Target, a bacteriophage regulatory protein (possibly one domain of it): MSREDPQLRIRLPIELKEKIEVAAKGNGRSMNAEIVQRLEGSFVGEIPADKQISAKEAVAIIQKAKEEVSRIIFKRTFAEISKKIKLGHSSFSVELDDLDLEGLNEDDYLSVFQPTFNRLKELGYHVPMDTWDISGFIIHIPD

Starting design, a 63-residue minibinder: SIEKLLKDPSFRAIMRLLKAFFEAVEKAKNSSGKEKKYQKTLARLVLDRFIKAFERFIKKNSQ

Predicted starting complex, target first:
């Protein structure tokens, strides 16, 4: 809660104040933080029509997001290669946990990795496919 | 159920990584020189990935 936020004075029935106090203590936060969280949550069901994305619009957004994720994987892979070869490493991991790829369906897993894996193969790198998952993969530089 | 677990992509990844770990260990035991060094390094890298995948799976299924 920023000190630059506006202040609001309200009167609460004693029973409600006590309920909020118990909840705030149980959640390890101030009374103010507890009230703000509960008020923010109450507005979730009041989404304006212009923010209600159609399924067709969502499909387009999903496709564009997959392309962006694929590009991130590609860039990170070659950045990691550059970093590790300067340290003399010939086998190392590329870590992707932060991309939350578990949310993609199974058919999309390969598609977001495919440009990277294709390029690695073209350039002579080995990716042991038994070690690949949505959180990353291992690169080996053969002699 | 067990049937749902066996179809869970996160669980399948854990099992694949565990299999890959034991295969790398076995190949390291049965090889020498450069190949043995590679398989030992691969085993360590695979084990690290297995541990991370397992921790993620446990967190997901404990919530």
């Amino acid at each position: 809660m920023s000190r630059e936020d506006p202040q609001l004075r309200i009167r609460l029935p004693i029973e409600l104040k006590e309920k909020i106090e118990v909840a705030a203590k149980g959640n390890g936060r101030s009374m103010n933080a507890e009230i703000v969280q509960r008020l923010e949550g109450s507005f979730v069901g009041e989404i304006p029509a212009d923010k209600q994305i159609s399924a067709k619009e969502a499909v387009a957004i999903i496709q564009k997001a997959k392309e962006e994720v694929s590009r991130i994987i590609f860039k990170r892979t070659f950045a990691e290669i550059s970093k590790k070869i300067k340290l003399g490493h010939s086998s190392f991991s590329v870590e992707l946990d932060d991309l939350d790829l578990e949310g993609l369906n199974e058919d999309d897993y390969l598609s977001v990795f495919q440009p990277t894996f294709n390029r690695l193969k073209e350039l002579g790198y080995h990716v042991p496919m038994d070690t690949w998952d949505i959180s990353g993969f291992i690169i080996h530089i053969p002699d | 159920s067990i049937e749902k677990l066996l179809k869970d992509p996160s669980f399948r990844a854990i099992m694949r990584l565990l299999k890959a770990f034991f295969e790398a260990v076995e190949k390291a035991k049965n090889s020498s020189g450069k190949e043995k060094k590679y398989q030992k390094t691969l085993a360590r890298l695979v084990l690290d990935r297995f541990i991370k995948a397992f921790e993620r799976f446990i967190k997901k299924n404990s919530q």

The target site comprised two strands, Ser91–Glu95 and Gly136–His140, the loop Pro128–Ser135, and several outlying acidic residues. The binder faced it with helices 2 and 3. Below, every residue numbered above 63 belongs to the target.

All structures were predicted, and each outcome came from comparing computed interfaces rather than from measurement. Every step began from the parent sequence, the best design up to that point.

## Step 1: Lys34Asn

Binder Lys34, in helix 3, formed a salt bridge with target Asp143. The swap to asparagine left predicted binding unchanged and was not kept. Asn34 only grazed Asp143, suggesting that the bridge contributed little.

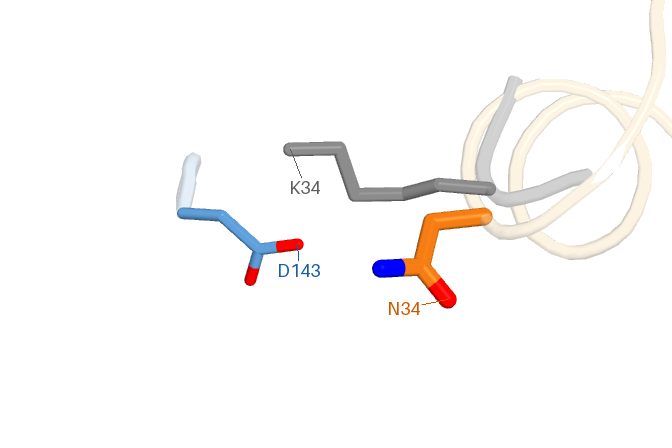
Lys34Asn beside Asp143, with the old side chain gray, the new one orange and target residues blue. Here and below, any dashes link polar atoms that lie close in one sampled model; the text counts only contacts that most of the models share.

## Step 2: Val46His

Val46, in helix 3, rested against target Thr131. Histidine was disfavored by the calculation and discarded. No reliable pose emerged, but a larger, polar ring may have been hard to accommodate here.

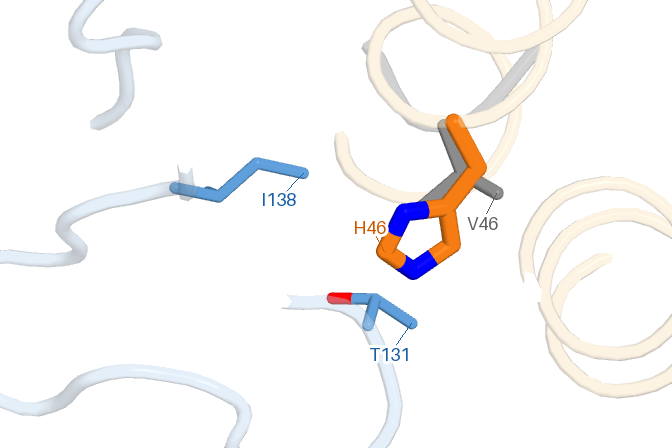
Val46His with target Thr131 and Ile138.

## Step 3: Ala20Tyr and Leu42Tyr

Ala20, in helix 2, touched target Asp130, while Leu42, in helix 3, lay against Ile138. Swapping both for tyrosine gave a predicted loss, and the parent sequence stood. The binder could not be placed with confidence. Crowding was plausible, but neither swap could be blamed individually.

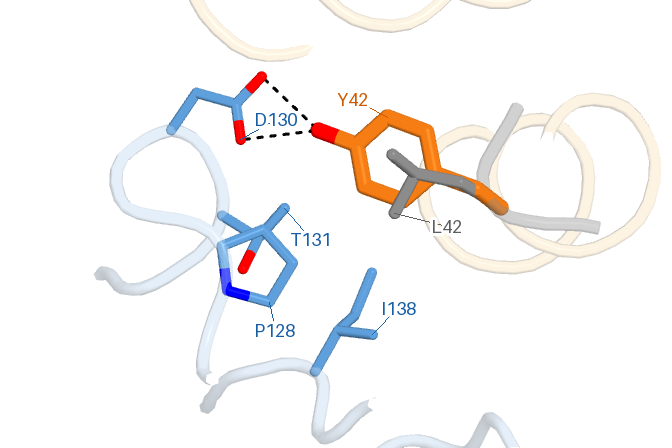
Leu42Tyr with target Pro128, Asp130, Thr131 and Ile138.

## Step 4: Leu17Phe

Leu17, in helix 2, met the target loop at Thr131. Phenylalanine was predicted to be advantageous and entered the parent sequence. Its ring spanned Asp130, Thr131, Trp132 and Asp133. This broader packing probably outweighed the loss of a salt bridge between binder Arg49 and Glu95.

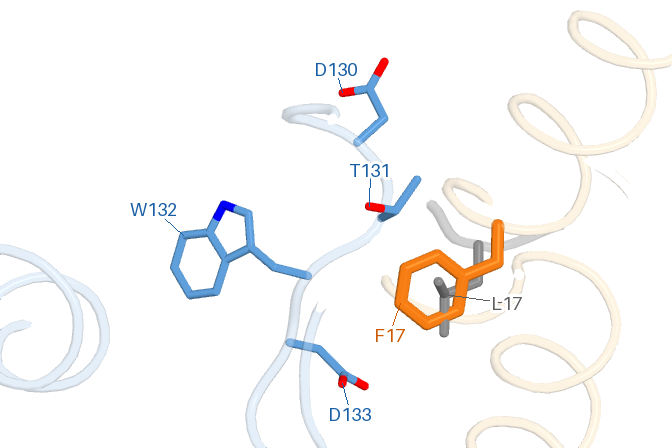
Leu17Phe with target Asp130, Thr131, Trp132 and Asp133.

## Step 5: Tyr38Leu and Val46His

In helix 3, Tyr38 leaned on target His140 and Val46 on Thr131. The double swap was strongly disfavored by the calculation and dropped, leaving no dependable pose. Val46His had already caused a loss alone. Removing the aromatic contact with His140 may have deepened it, although that swap was never isolated.

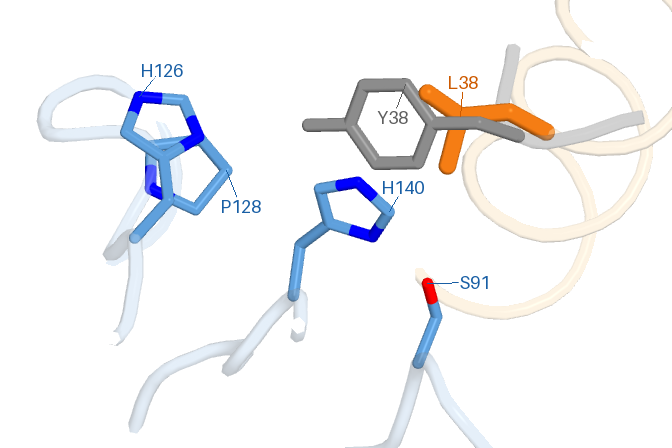
Tyr38Leu with target Ser91, His126, Pro128 and His140.

## Step 6: Arg16Met

Arg16, in helix 2, donated a hydrogen bond to the backbone of target Trp132. With methionine, predicted binding was improved, and the swap was carried forward. Met16 lay against Asp130, and binder Glu23 no longer sat near that like charge. Arg49 also rearranged, trading its bridge with Asp133 for one with Glu95. Either flexible nonpolar packing or these indirect shifts could have produced the gain.

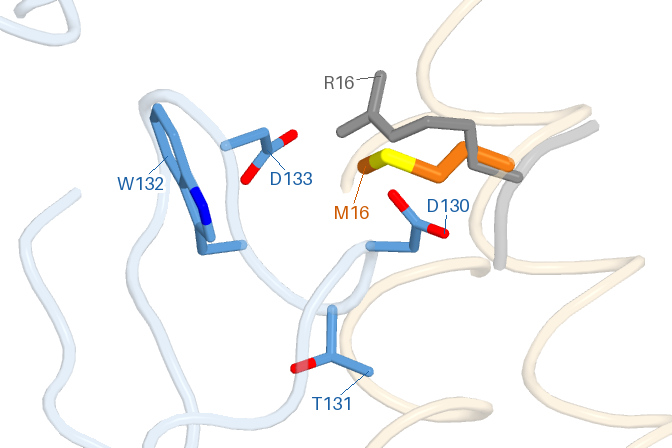
Arg16Met with target Asp130, Thr131, Trp132 and Asp133.

## Step 7: Lys60Gly

Lys60, near the end of helix 3, by now only brushed target Glu102. Glycine was predicted to be tolerated but was not adopted. It made no lasting contact, and there had apparently been little to lose.

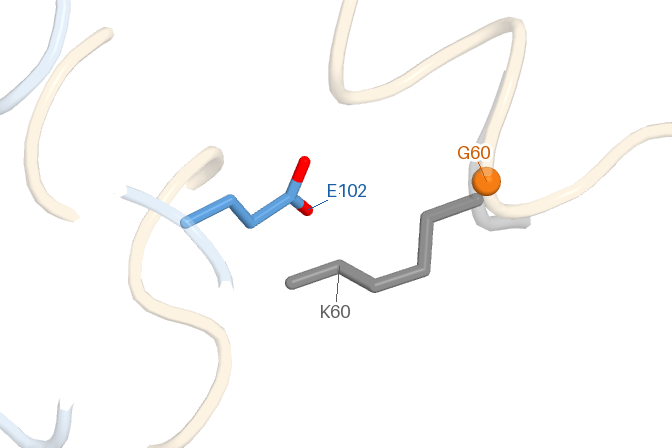
Lys60Gly with target Glu102.

## Step 8: Arg12Lys

Arg12, in helix 2, formed a salt bridge with target Glu106. The calculation was indifferent to lysine, so arginine stayed. Lys12 made the same bridge, consistent with either positive side chain serving equally well.

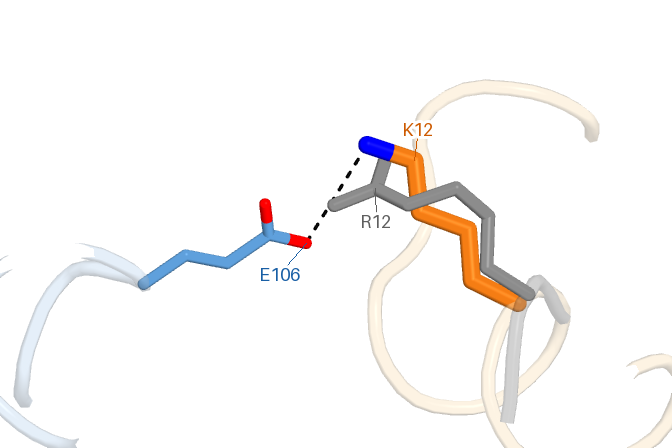
Arg12Lys with target Glu106.

## Step 9: Leu45Val and Arg49Ala

From helix 3, Leu45 covered target Ser91, Phe92 and Ile138. One turn along, Arg49 paired with Glu95, hydrogen-bonded to Ser93 and Ser135, and touched Gly136. Shortening both brought a large predicted loss, and the pair was rejected. The pose became uncertain. Lost packing and lost polar bonds were both likely causes, but this step could not separate them.

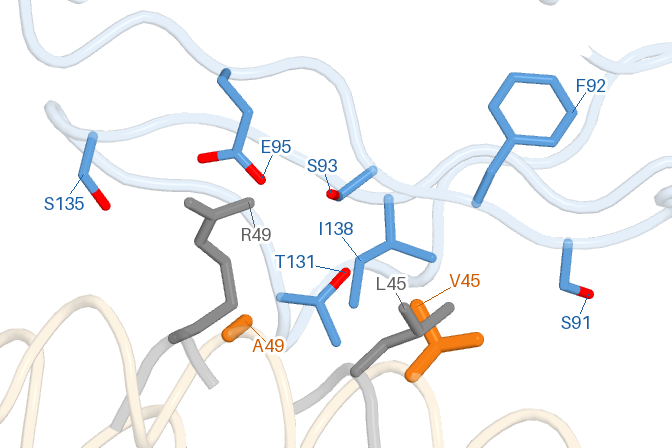
Leu45Val and Arg49Ala with target Ser91, Phe92, Ser93, Glu95, Ser135 and Ile138.

## Step 10: Arg49Asn

Arg49, with its links to target Ser93, Glu95 and Ser135, was now swapped alone. Asparagine was predicted to be severely damaging, and arginine remained. No trustworthy complex was obtained. Although polar, asparagine presumably lacked the reach and positive charge needed to join these partners.

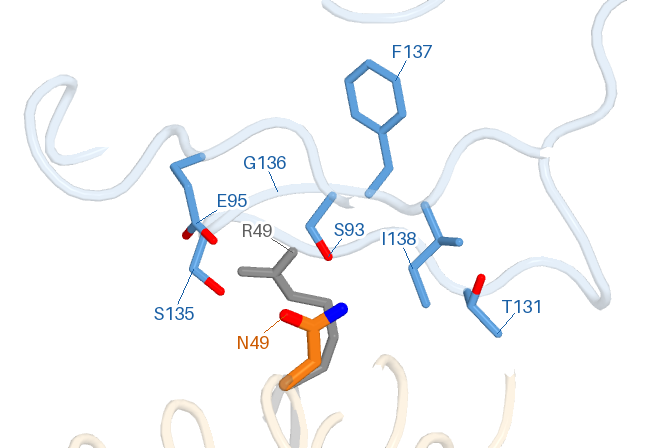
Arg49Asn with target Ser93, Glu95, Ser135, Gly136, Phe137 and Ile138.

## Step 11: Ala13Ser

Ala13, in helix 2, sat against target Asp133. Serine was favored by the calculation and joined the parent sequence. It preserved the packing and added a hydrogen bond to Asp133. The hydroxyl probably helped by giving the aspartate a partner with very little added bulk.

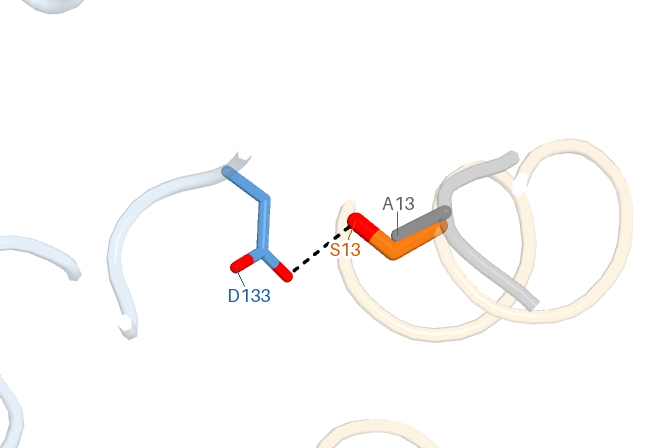
Ala13Ser with target Asp133.

## Step 12: Met15Ile and Lys37Arg

Neither Met15, in helix 2, nor Lys37, in helix 3, touched the target consistently. After both swaps, predicted binding was essentially unchanged, and neither was kept. The new side chains also stayed clear of the interface. Binder Pro9 picked up a contact with Glu106, without evident benefit.

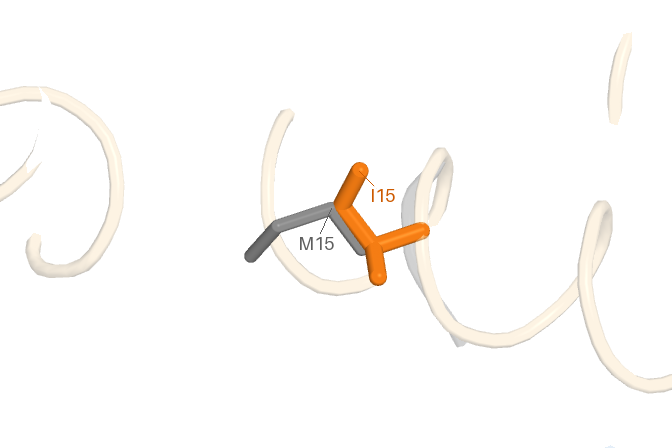
Met15Ile, with no target residue near enough to draw.

## Step 13: Lys37Arg

Lys37, which had no regular partner on the target, was next swapped by itself. Arginine was neutral in the calculation, and the parent sequence stood. It too found no partner, suggesting that this position lay outside the interface.

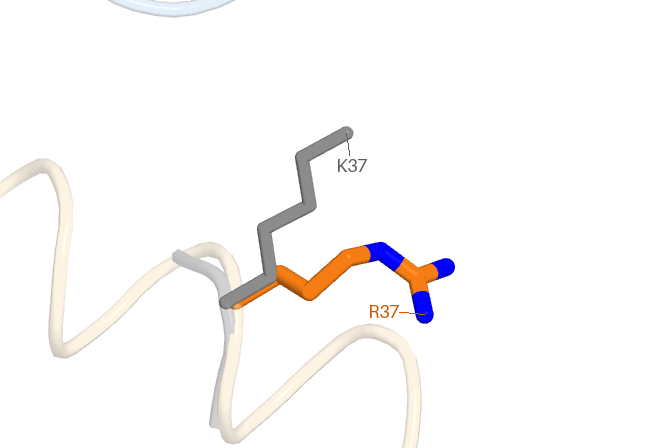
Lys37Arg, with no target residue within drawing range.

## Step 14: Lys19Arg

Lys19, in helix 2, made no persistent contact with the target. The swap was predicted to be tolerated but was not retained. Arg19 kept the charge and remained unengaged, which probably explained the lack of effect.

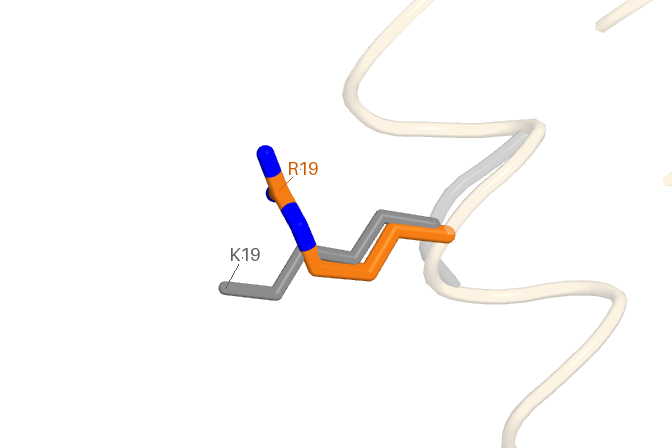
Lys19Arg, with no target residue close enough to show.

## Step 15: Arg12Gln and Val46Ala

Arg12 now only skimmed target Glu106, while Val46 still rested on Thr131. Together the swaps gave a predicted gain, and both were carried forward. Gln12 had no stable contact, and Ala46 scarcely reached Ile138. Elsewhere in the binder, Met16 moved from Asp130 onto Thr131 and Trp132, and Pro9 met Glu106. A smaller residue at 46 may have let the loop settle against helix 2, but neither swap could be credited alone.

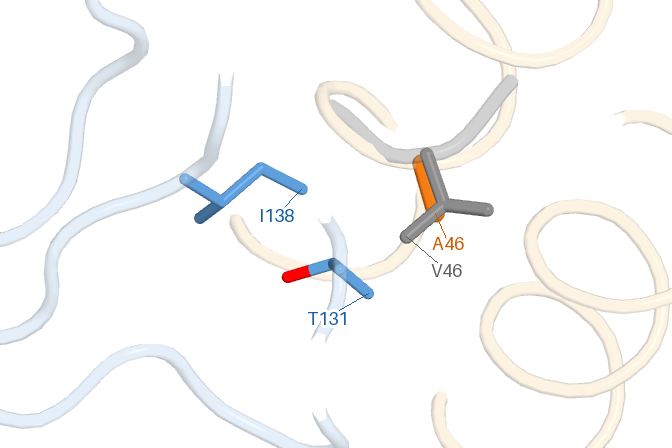
Val46Ala with target Thr131 and Ile138.

## Step 16: Leu45Lys

Leu45 lay across target Ser91, Phe92 and Ile138. With lysine, predicted binding was sharply reduced, so leucine stayed. Lys45 still reached Phe92 and Ile138, but binder Met16 slipped back to Asp130, Ala20 lost its contact with Met129, and Glu23 again approached Asp130. Placing a charge on a largely nonpolar patch was probably costly, even on an acidic target.

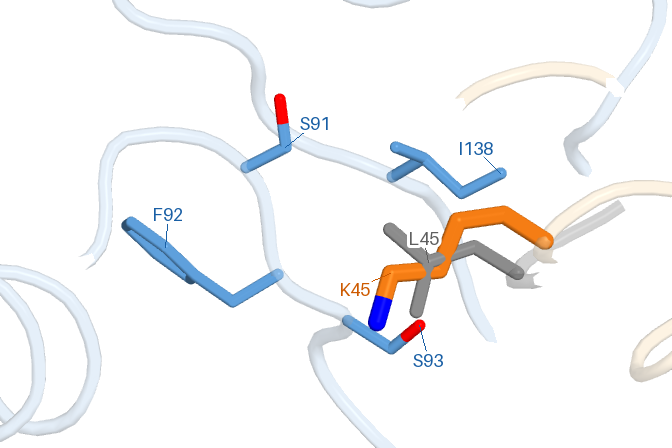
Leu45Lys with target Ser91, Phe92, Ser93 and Ile138.

## Step 17: Met16Tyr

Met16 nestled against target Thr131 and Trp132. The calculation disfavored tyrosine, and methionine was retained. Tyr16 lay instead on Met129 and Asp130, with a hydrogen bond to the Met129 backbone. As with arginine earlier, a backbone hydrogen bond seemed to be worth less here than the fit of methionine.

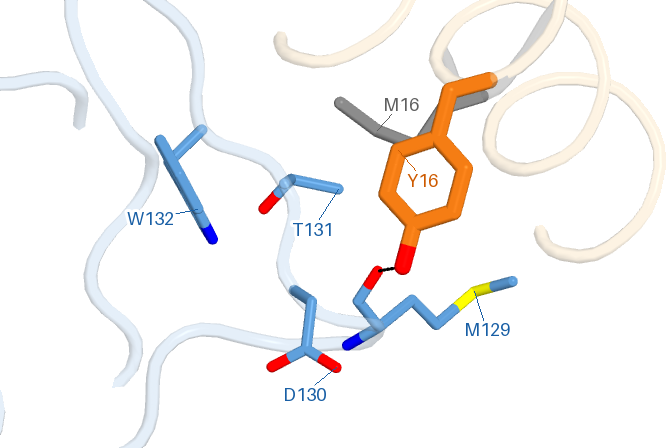
Met16Tyr with target Met129, Asp130, Thr131 and Trp132.

## Step 18: Ser13Arg

Ser13 touched target Asp133 and hydrogen-bonded to it. Arginine produced a large predicted loss and was rejected. It still contacted Asp133 but formed neither a hydrogen bond nor a salt bridge, despite the opposite charge. Binder Met16 left Thr131 and Trp132, and Ala20 left Met129, suggesting that the long side chain disturbed the fit along the loop.

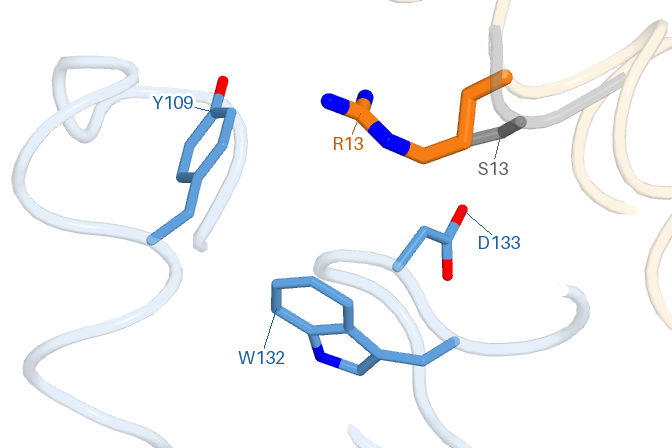
Ser13Arg with target Tyr109, Trp132 and Asp133.

## Step 19: Phe17Ser

Phe17 spread over target Thr131, Trp132 and Asp133. Serine was predicted to be highly damaging and was not kept. The binder had no well-defined placement, probably because a small polar group could not replace the ring's broad surface.

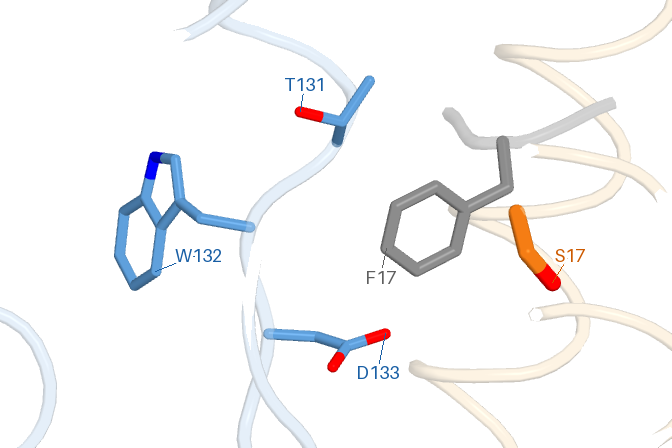
Phe17Ser with target Thr131, Trp132 and Asp133.

## The resulting design

The best design carried Arg12Gln, Ala13Ser, Arg16Met, Leu17Phe and Val46Ala. Its interface was modelled with confidence, and its predicted binding was greatly improved over the start.

Final sequence: SIEKLLKDPSFQSIMMFLKAFFEAVEKAKNSSGKEKKYQKTLARLALDRFIKAFERFIKKNSQ

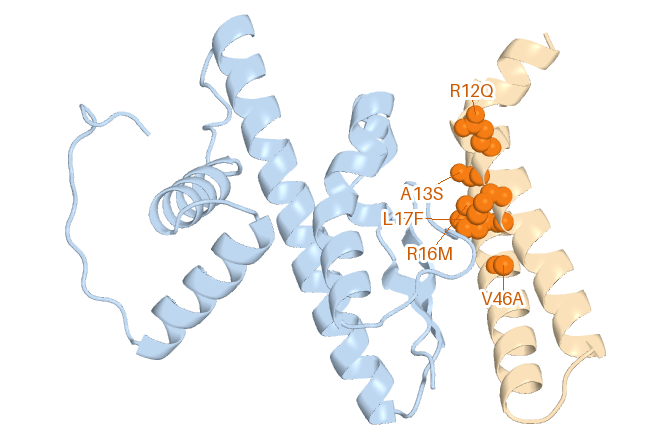
The final complex, with the target pale blue, the binder pale orange and side chains that differ from the start as orange spheres.

## What the predictions favored

Against the target loop, the predictions favored close packing by binder helix 2: a small hydrogen-bonding serine at 13 for Asp133, a flexible nonpolar methionine at 16, and an aromatic ring at 17 across Thr131–Asp133. Against the strands, they favored nonpolar leucine at 45 over Phe92 and Ile138, and arginine at 49 to link Ser93, Glu95 and Ser135. A small residue at 46 and retention of Ala20, Tyr38 and Leu42 also seemed preferable, though that evidence came mostly from paired swaps. Binder Lys52 formed salt bridges with Glu95 and Asp97, and Arg56 with Asp133, but neither was tested.

Binder positions 12, 15, 19, 34, 37 and 60 tolerated the swaps tried. The predictions argued against shortening Phe17 or Arg49, placing a positive charge at 45, adding bulk at 13 or 46, and putting arginine or tyrosine at 16. Although the site was acidic, positive charge appeared useful only where the side chain also fitted.